Tuning a minibinder against a RelE/ParE family toxin

The target is a type II toxin-antitoxin system RelE/ParE family toxin from Asticcacaulis.

Target sequence: MKKLVFSNAALSDMDGIWDYSAETWSSKQADIYVNTLRSACRNLLSRRRIGQSANEIKPGHFRLFVVSHTIFYRFDVENNLIIERILHQSMDVSSRL

Starting minibinder: MSVEEMPERAFDLIMEIQKLIDNNGGLEYLSEEDKAEVIEQIEPKLAEIDEIFASVPPEDEHKFDPLKEMARKKREYIAFVQQ

The predicted pose of the binder on its target:
């Protein structure tokens, strides 16, 4: 069975997103936002959602924009979904991916 | 609705819009009929968000910059899928 795997960097990205959202709105809204990102990742794993190629940034990678963040991902040789980064739309992606 | 409640309500509406998009697997590949049906559900939510933004006192407008950007991106996505 295919697995959803978050890299250490992506886990750190989600922690930062939660912290920012809780500070900006509330812990309730932070949970809703992070759960929306996690649900998008599950939809990518199940293929209910299909992102765009990000080959021009890093070969073999894909991206999906969700609200204010772009999920950068790939599939490994066993077809597990690997979430590499979850970056705010304003960030310089080439230096961080 | 108080000024303190406005950011939370606008945020919740934005997230409801995202949920409508995600529940349909994105709008890009829907038939024109199904796409129009989902957009009809989104439009009242965008209208309420606009009403919230219009009612914010000038001294509080900067508090809504992240939410305004989120709403702008939703409008861009909708325009993109309707091309």
């Amino acid at each position: 069975m295919k697995k959803l795997v978050f890299s250490n960097a992506a886990l750190s990205d989600m922690d930062g997103i939660w912290d920012y959202s809780a500070e900006t709105w509330s812990s309730k809204q932070a949970d809703i936002y992070v759960n929306t990102l996690r649900s998008a990742c599950r939809n990518l794993l199940s293929r209910r959602r299909i992102g765009q190629s990000a080959n021009e940034i890093k070969p073999g990678h894909f991206r999906l924009f969700v609200v204010s963040h772009t999920i950068f991902y790939r599939f490994d040789v066993e077809n597990n979904l690997i979430i590499e980064r979850i970056l705010h739309q304003s960030m310089d992606v080439s230096s961080r991916l | 609705m108080s000024v303190e409640e406005m950011p939370e309500r606008a945020f919740d509406l934005i997230m409801e819009i995202q949920k409508l998009i995600d529940n349909n697997g994105g709008l890009e590949y829907l038939s024109e009929e199904d796409k129009a049906e989902v957009i009809e559900q989104i439009e009242p939510k965008l209208a309420e968000i606009d009403e919230i933004f219009a009612s914010v006192p000038p001294e509080d407008e900067h508090k809504f910059d992240p939410l305004k950007e989120m709403a702008r991106k939703k409008r861009e996505y909708i325009a993109f899928v309707q091309q």

The structures and binding effects described here are a model's predictions, presumably reasonable but never measured.

The first trial is M70T, in the binder's third helix, and it is predicted to bind far worse than the starting design. M70 rests against the target's W25 and V67, while threonine reaches only V67. The short, branched side chain probably leaves the tryptophan poorly covered, and a new hydrogen bond from binder Q18 to the target's V67 backbone does not make up for it. The starting design remains the running best.

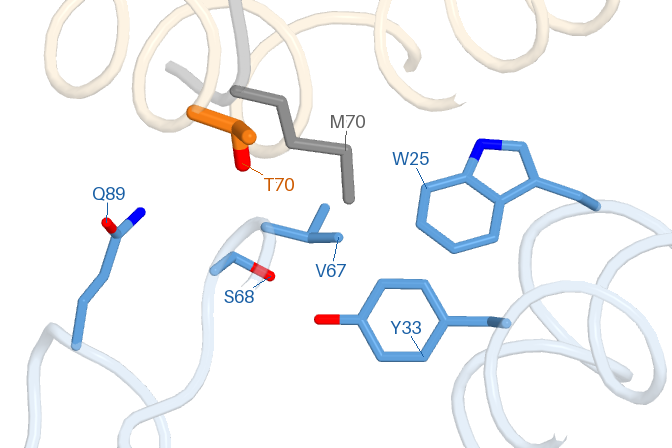
M70T beside target W25, Y33, V67, S68 and Q89, with the old side chain in gray, the new one in orange and target residues in blue. In every panel, a dashed line is a polar contact in that particular model; only those that persist from model to model count as bonds in the text.

For the G26A variant, binding to the target probably deteriorates. Position 26 lies in the loop after the binder's first helix and only grazes target R49, with or without the added methyl group. The losses come elsewhere: binder E28 gives up its salt bridge with R49, and binder K73 leaves target Q89. The loop may need glycine's backbone freedom to place its neighbours.

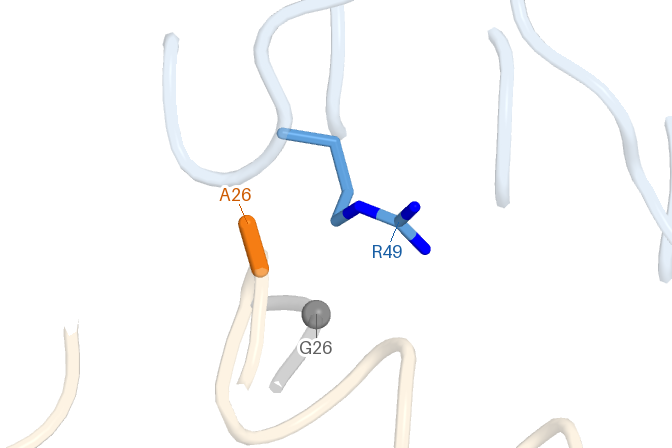
G26A next to target R49.

In the M15Q variant, the binder's hold on the target is expected to be much weaker. M15, on the first helix, nestles among the target's I32, Y33, T36 and V67. With glutamine there, the model finds no convincing way to seat the binder. The two side chains are similar in length, so the likely trouble is a polar amide on a largely hydrophobic patch.

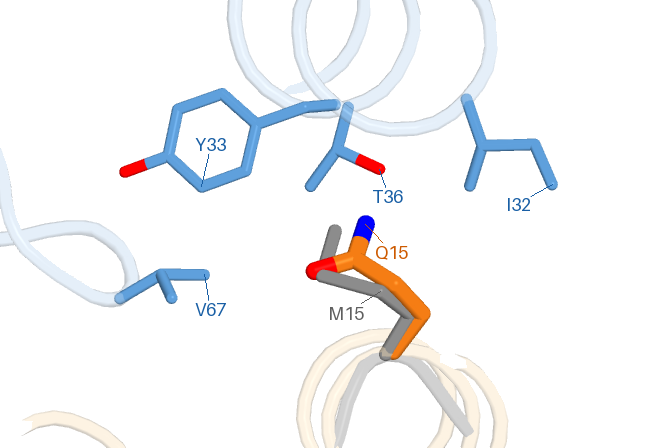
M15Q laid onto the earlier design's pose, with target I32, Y33, T36 and V67.

Versus the running best, the N23Y variant is probably about as good a binder. At the end of the first helix, asparagine and tyrosine both make a backbone hydrogen bond to target R48. A main-chain contact can survive a very different side chain, which may explain the tie. The change is not kept.

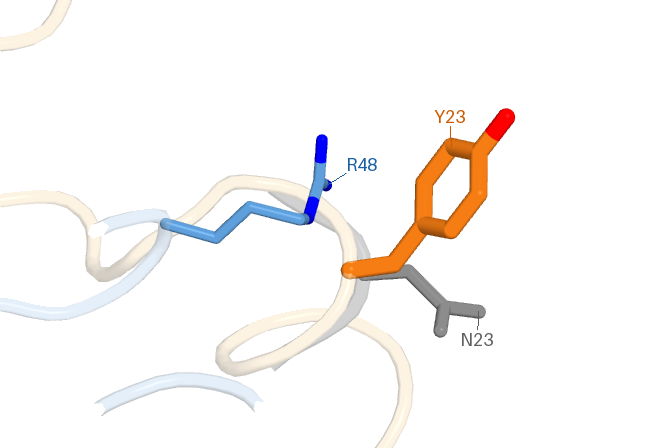
N23Y next to target R48.

M70Y is predicted to bind far worse than the running best. Methionine's fit against target W25 and V67 gives way to a complex with no reliable arrangement. There are no new contacts to interpret, but a rigid ring with a polar tip may be unable to follow the path of a flexible chain.

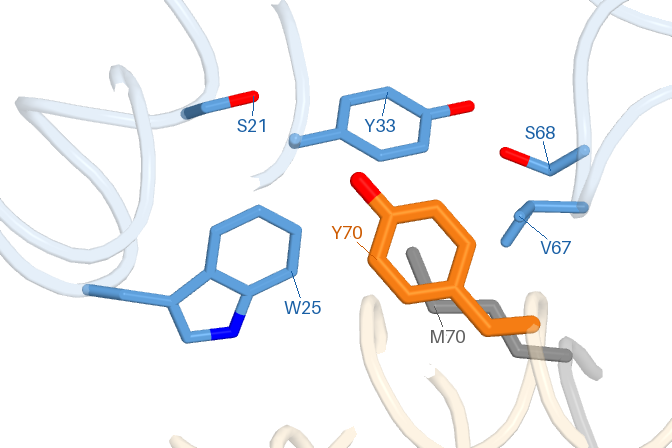
M70Y among target S21, W25, Y33, V67 and S68.

With F11N, binding probably deteriorates sharply. F11, on the first helix, lays its ring against the target's W25, Q29, I32 and Y33, whereas the asparagine variant cannot be placed with any certainty. A small polar side chain presumably supplies too little of the nonpolar surface this site needs.

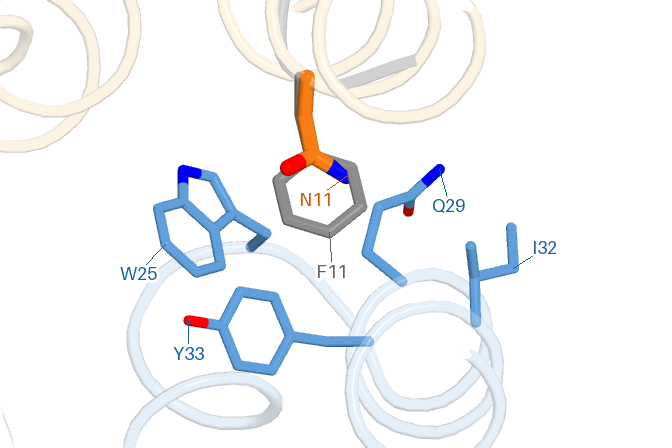
F11N laid onto the earlier design's pose, with target W25, Q29, I32 and Y33.

In the Y77F variant, the binder's modelled hold is weaker. Y77, on the third helix, hydrogen bonds to target R49, and phenylalanine, lacking the hydroxyl, makes no lasting contact with the target. Binder N23 also loses its bond to target R48, and binder E28 its salt bridge with R49. The hydroxyl may help steady the arginine within a wider polar network.

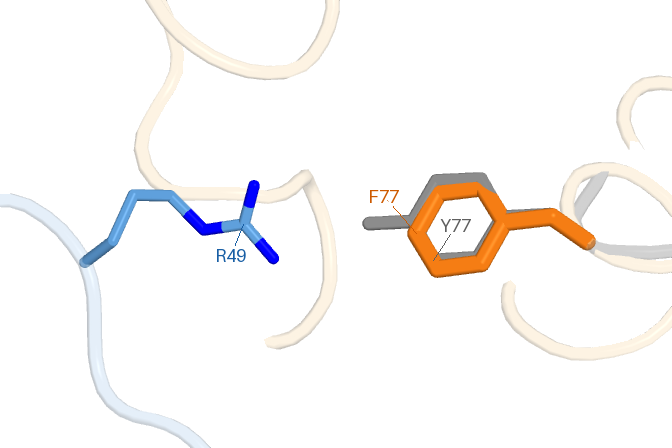
Y77F next to target R49.

Compared with the running best, the G26Q variant is probably the weaker binder. Where glycine only brushed target R49, glutamine leans on target I50 and hydrogen bonds to its backbone. Yet the links from binder E28 to target R49 and from binder K73 to target Q89 vanish, just as with alanine. The shared losses suggest that glycine's effect on loop shape is worth more than the new contacts.

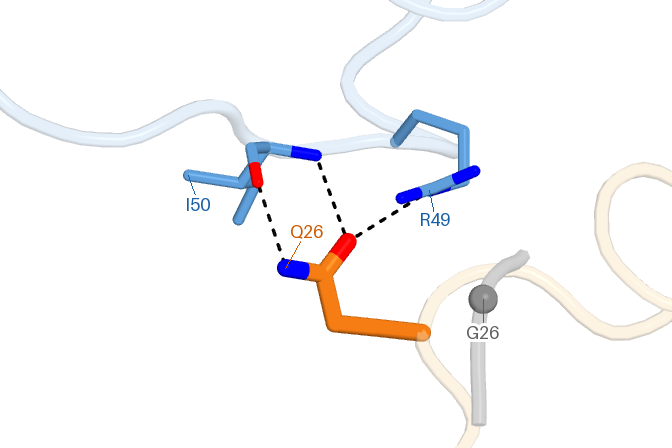
G26Q with target R49 and I50.

M15D is computed to bind far worse than the running best. Methionine's packing with target I32, Y33, T36 and V67 is replaced by no dependable binding mode. Aspartate is short and charged, so it would probably fill the site poorly while paying heavily to shed its water.

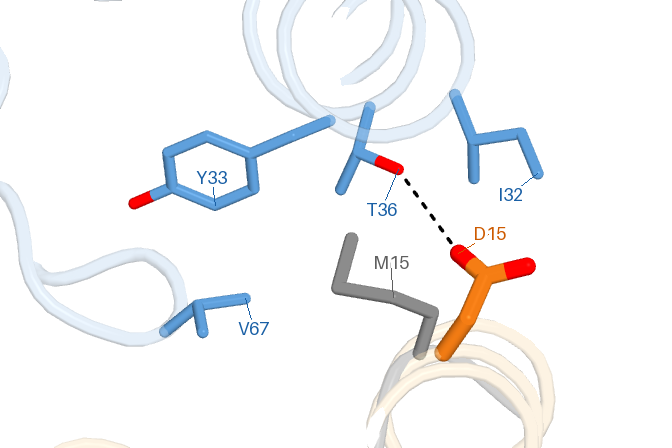
M15D among target I32, Y33, T36 and V67.

For the M15K variant, predicted binding falls steeply. Lysine is long and flexible like methionine, but the binder again has no settled position on the target. Since both charges and a neutral amide fare badly, the patch around target I32 and Y33 seems to want a side chain that is nonpolar to its tip.

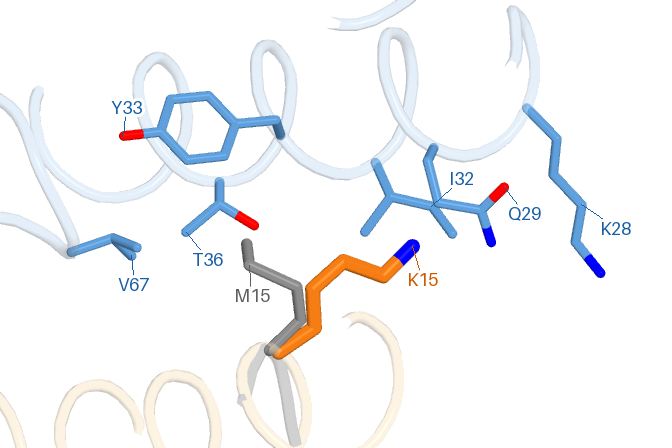
M15K laid onto the earlier design's pose, with target K28, Q29, I32, Y33, T36 and V67.

With M70F, the binder's grip is expected to be much weaker. Phenylalanine keeps methionine's contacts with target W25 and V67 and adds S68, while binder Q18 gains a hydrogen bond to the V67 backbone. These contacts do not explain the drop. Taken with threonine and tyrosine, the result suggests that the site depends on methionine's slender, adaptable shape.

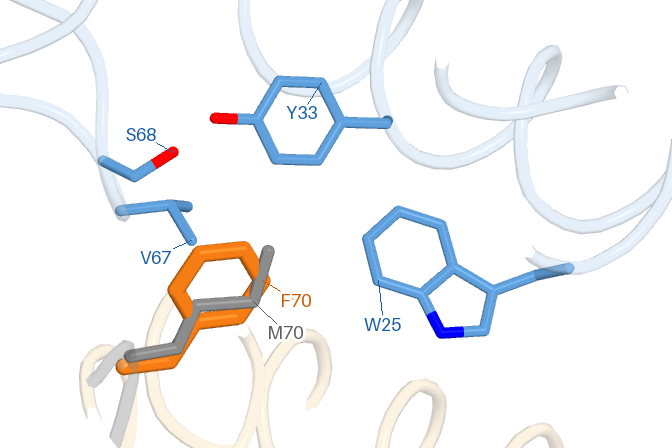
M70F among target W25, Y33, V67 and S68.

Against the running best, the K74R variant is probably the weaker binder by a wide margin. K74, on the third helix, hardly meets target V67, whereas arginine presses against it and hydrogen bonds to its backbone. Meanwhile binder E28 loses its salt bridge with target R49. The bulkier group may nudge the interface out of alignment, though the contacts leave the size of the loss unexplained.

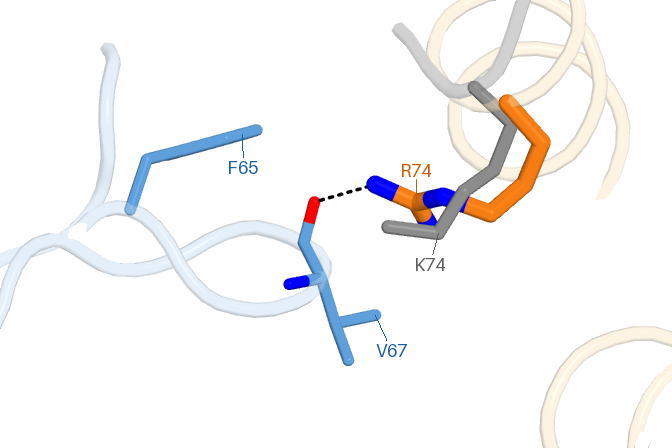
K74R with target F65 and V67.

Versus the running best, D12N is predicted to bind better. Aspartate and asparagine at this first-helix position both hydrogen bond to target Q29, so the contacts offer no clear reason. One possibility is that a neutral amide keeps the bond while being easier to partly bury beside the binder's F11 and M15. D12N is carried forward as the new running best.

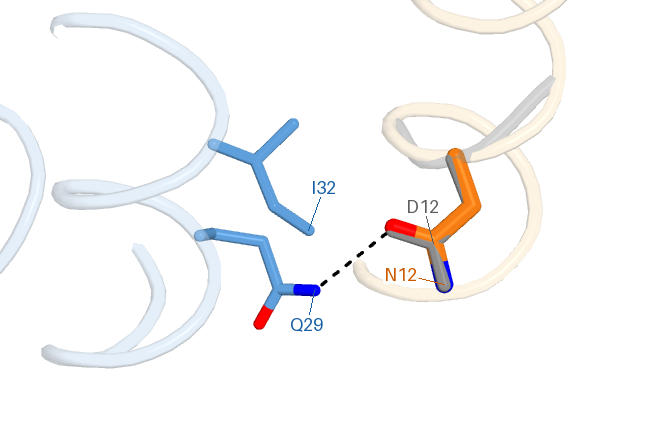
D12N with target Q29 and I32.

For the G25K variant, binding probably deteriorates badly. G25, in the binder's loop, makes a backbone hydrogen bond to target R49, while lysine merely skims R48 and R49. Binder E28 loses its salt bridge with R49, although one from binder D22, also seen in the starting design, reappears. Farther away, binder E8 trades contact with target Q29 for a salt bridge with target K28. Lysine may distort a turn suited to glycine, and it brings positive charge close to the target's arginines.

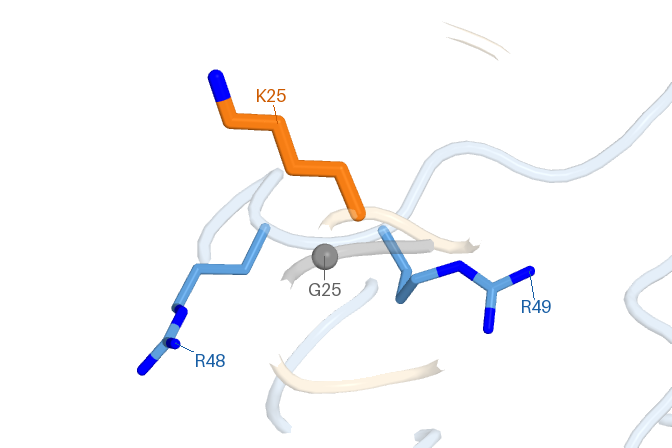
G25K with target R48 and R49.

In the K73R variant, the predicted hold on the target is essentially unchanged. Like lysine, arginine extends from the third helix to lie against target F65 and Q89. It adds a hydrogen bond to Q89, and binder D22 pairs with target R49. These polar gains may do little more than replace interactions with water, and the change is not kept.

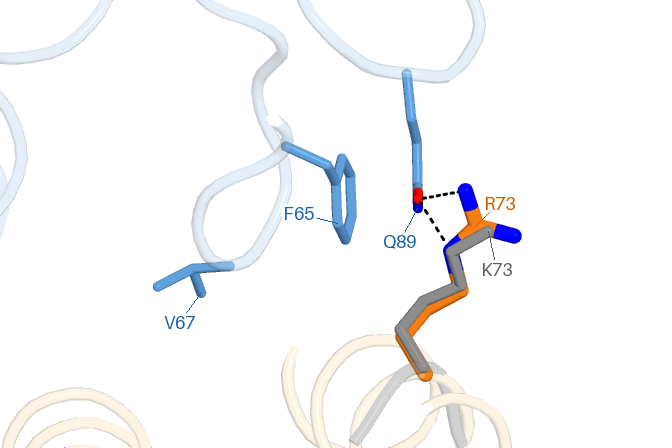
K73R with target F65, V67 and Q89.

The K73Y variant is probably about as good a binder as the running best. Tyrosine retains the contacts with target F65 and Q89 and also touches S68. Elsewhere, binder Q18 bonds to the target's V67 backbone and binder D22 pairs with target R49. Position 73 appears to have room for a ring without rewarding it, so the running best stands.

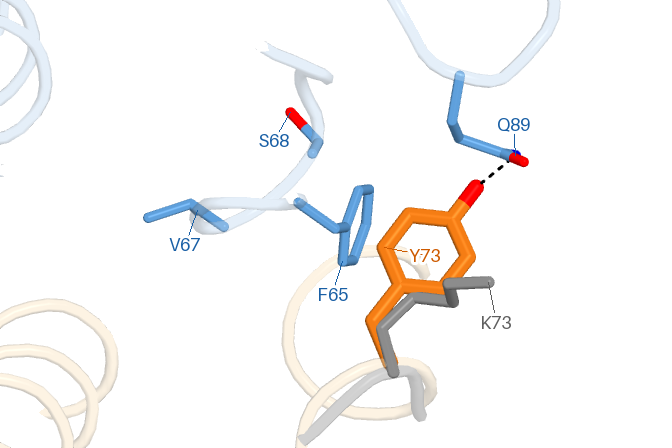
K73Y with target F65, V67, S68 and Q89.

M15P is modelled as binding far worse than the running best. The side chain that covered target I32, Y33, T36 and V67 is gone, and no trustworthy complex emerges. Proline lacks both methionine's reach and the backbone NH that a helix relies on, so it may disturb the first helix as well as leave the patch bare.

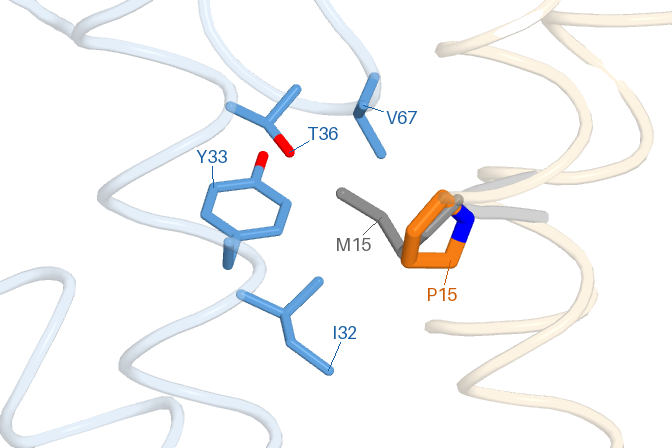
M15P laid onto the earlier design's pose, with target I32, Y33, T36 and V67.

With F11M, binding probably stays about the same. Methionine keeps the ring's contacts with target W25, Q29 and Y33 but misses I32, and the salt bridge from binder D22 to target R49 shows up again. The contrast with asparagine suggests that position 11 needs hydrophobic bulk more than it needs an aromatic ring. The running best keeps F11.

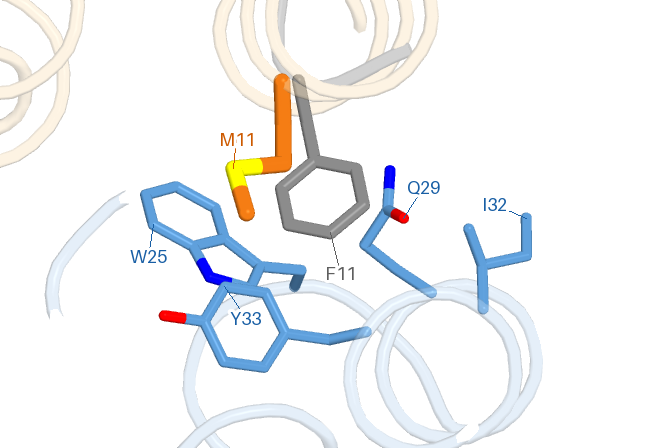
F11M among target W25, Q29, I32 and Y33.

In the K73N variant, the binder's hold on the target is predicted to be stronger. Lysine lay against target F65 and Q89, whereas asparagine stays on F65 and hydrogen bonds to both Q89 and the target's V67 backbone. Binder D22 also pairs with target R49, but it did so with arginine and tyrosine here too, and arginine bonded to Q89 without benefit. The likeliest advantage is therefore a short, neutral amide that links directly to the V67 backbone. K73N is kept alongside D12N.

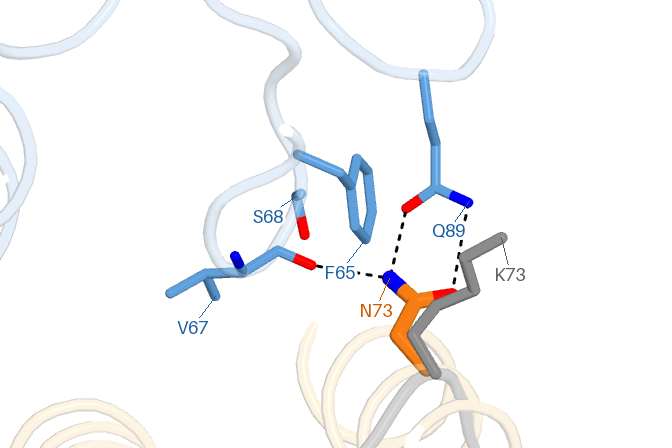
K73N with target F65, V67, S68 and Q89.

The best design overall is D12N+K73N, which is predicted to bind far better than the starting design and has a confidently modelled interface.

Final sequence: MSVEEMPERAFNLIMEIQKLIDNNGGLEYLSEEDKAEVIEQIEPKLAEIDEIFASVPPEDEHKFDPLKEMARNKREYIAFVQQ

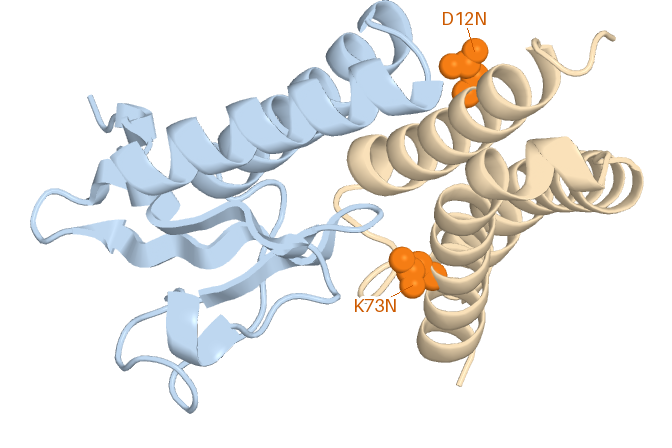
The whole final complex, with the target in pale blue, the binder in pale orange and the side chains changed by D12N+K73N as orange spheres.

What the predictions favor against this target is, first, a well-fitted hydrophobic core, with binder positions 11, 15 and 70 covering the target's W25, I32, Y33 and V67. Position 11 takes phenylalanine or methionine, but not asparagine. Positions 15 and 70 are best left as methionine: avoid polar residues, charges and proline at 15, and threonine or aromatic rings at 70.

Around the target's R48 and R49, the predictions favor keeping the binder's polar network, with acidic side chains at 22 and 28, the tyrosine hydroxyl at 77 and glycines at 25 and 26. Position 23, which makes a backbone contact, tolerates a ring.

Beside the core, they favor small neutral amides, with binder N12 facing target Q29 and binder N73 linking target Q89 and the V67 backbone. Lysine is preferred to arginine at binder position 74. Extra contacts alone are a poor guide, since several larger side chains add them while predicted binding stays level or falls.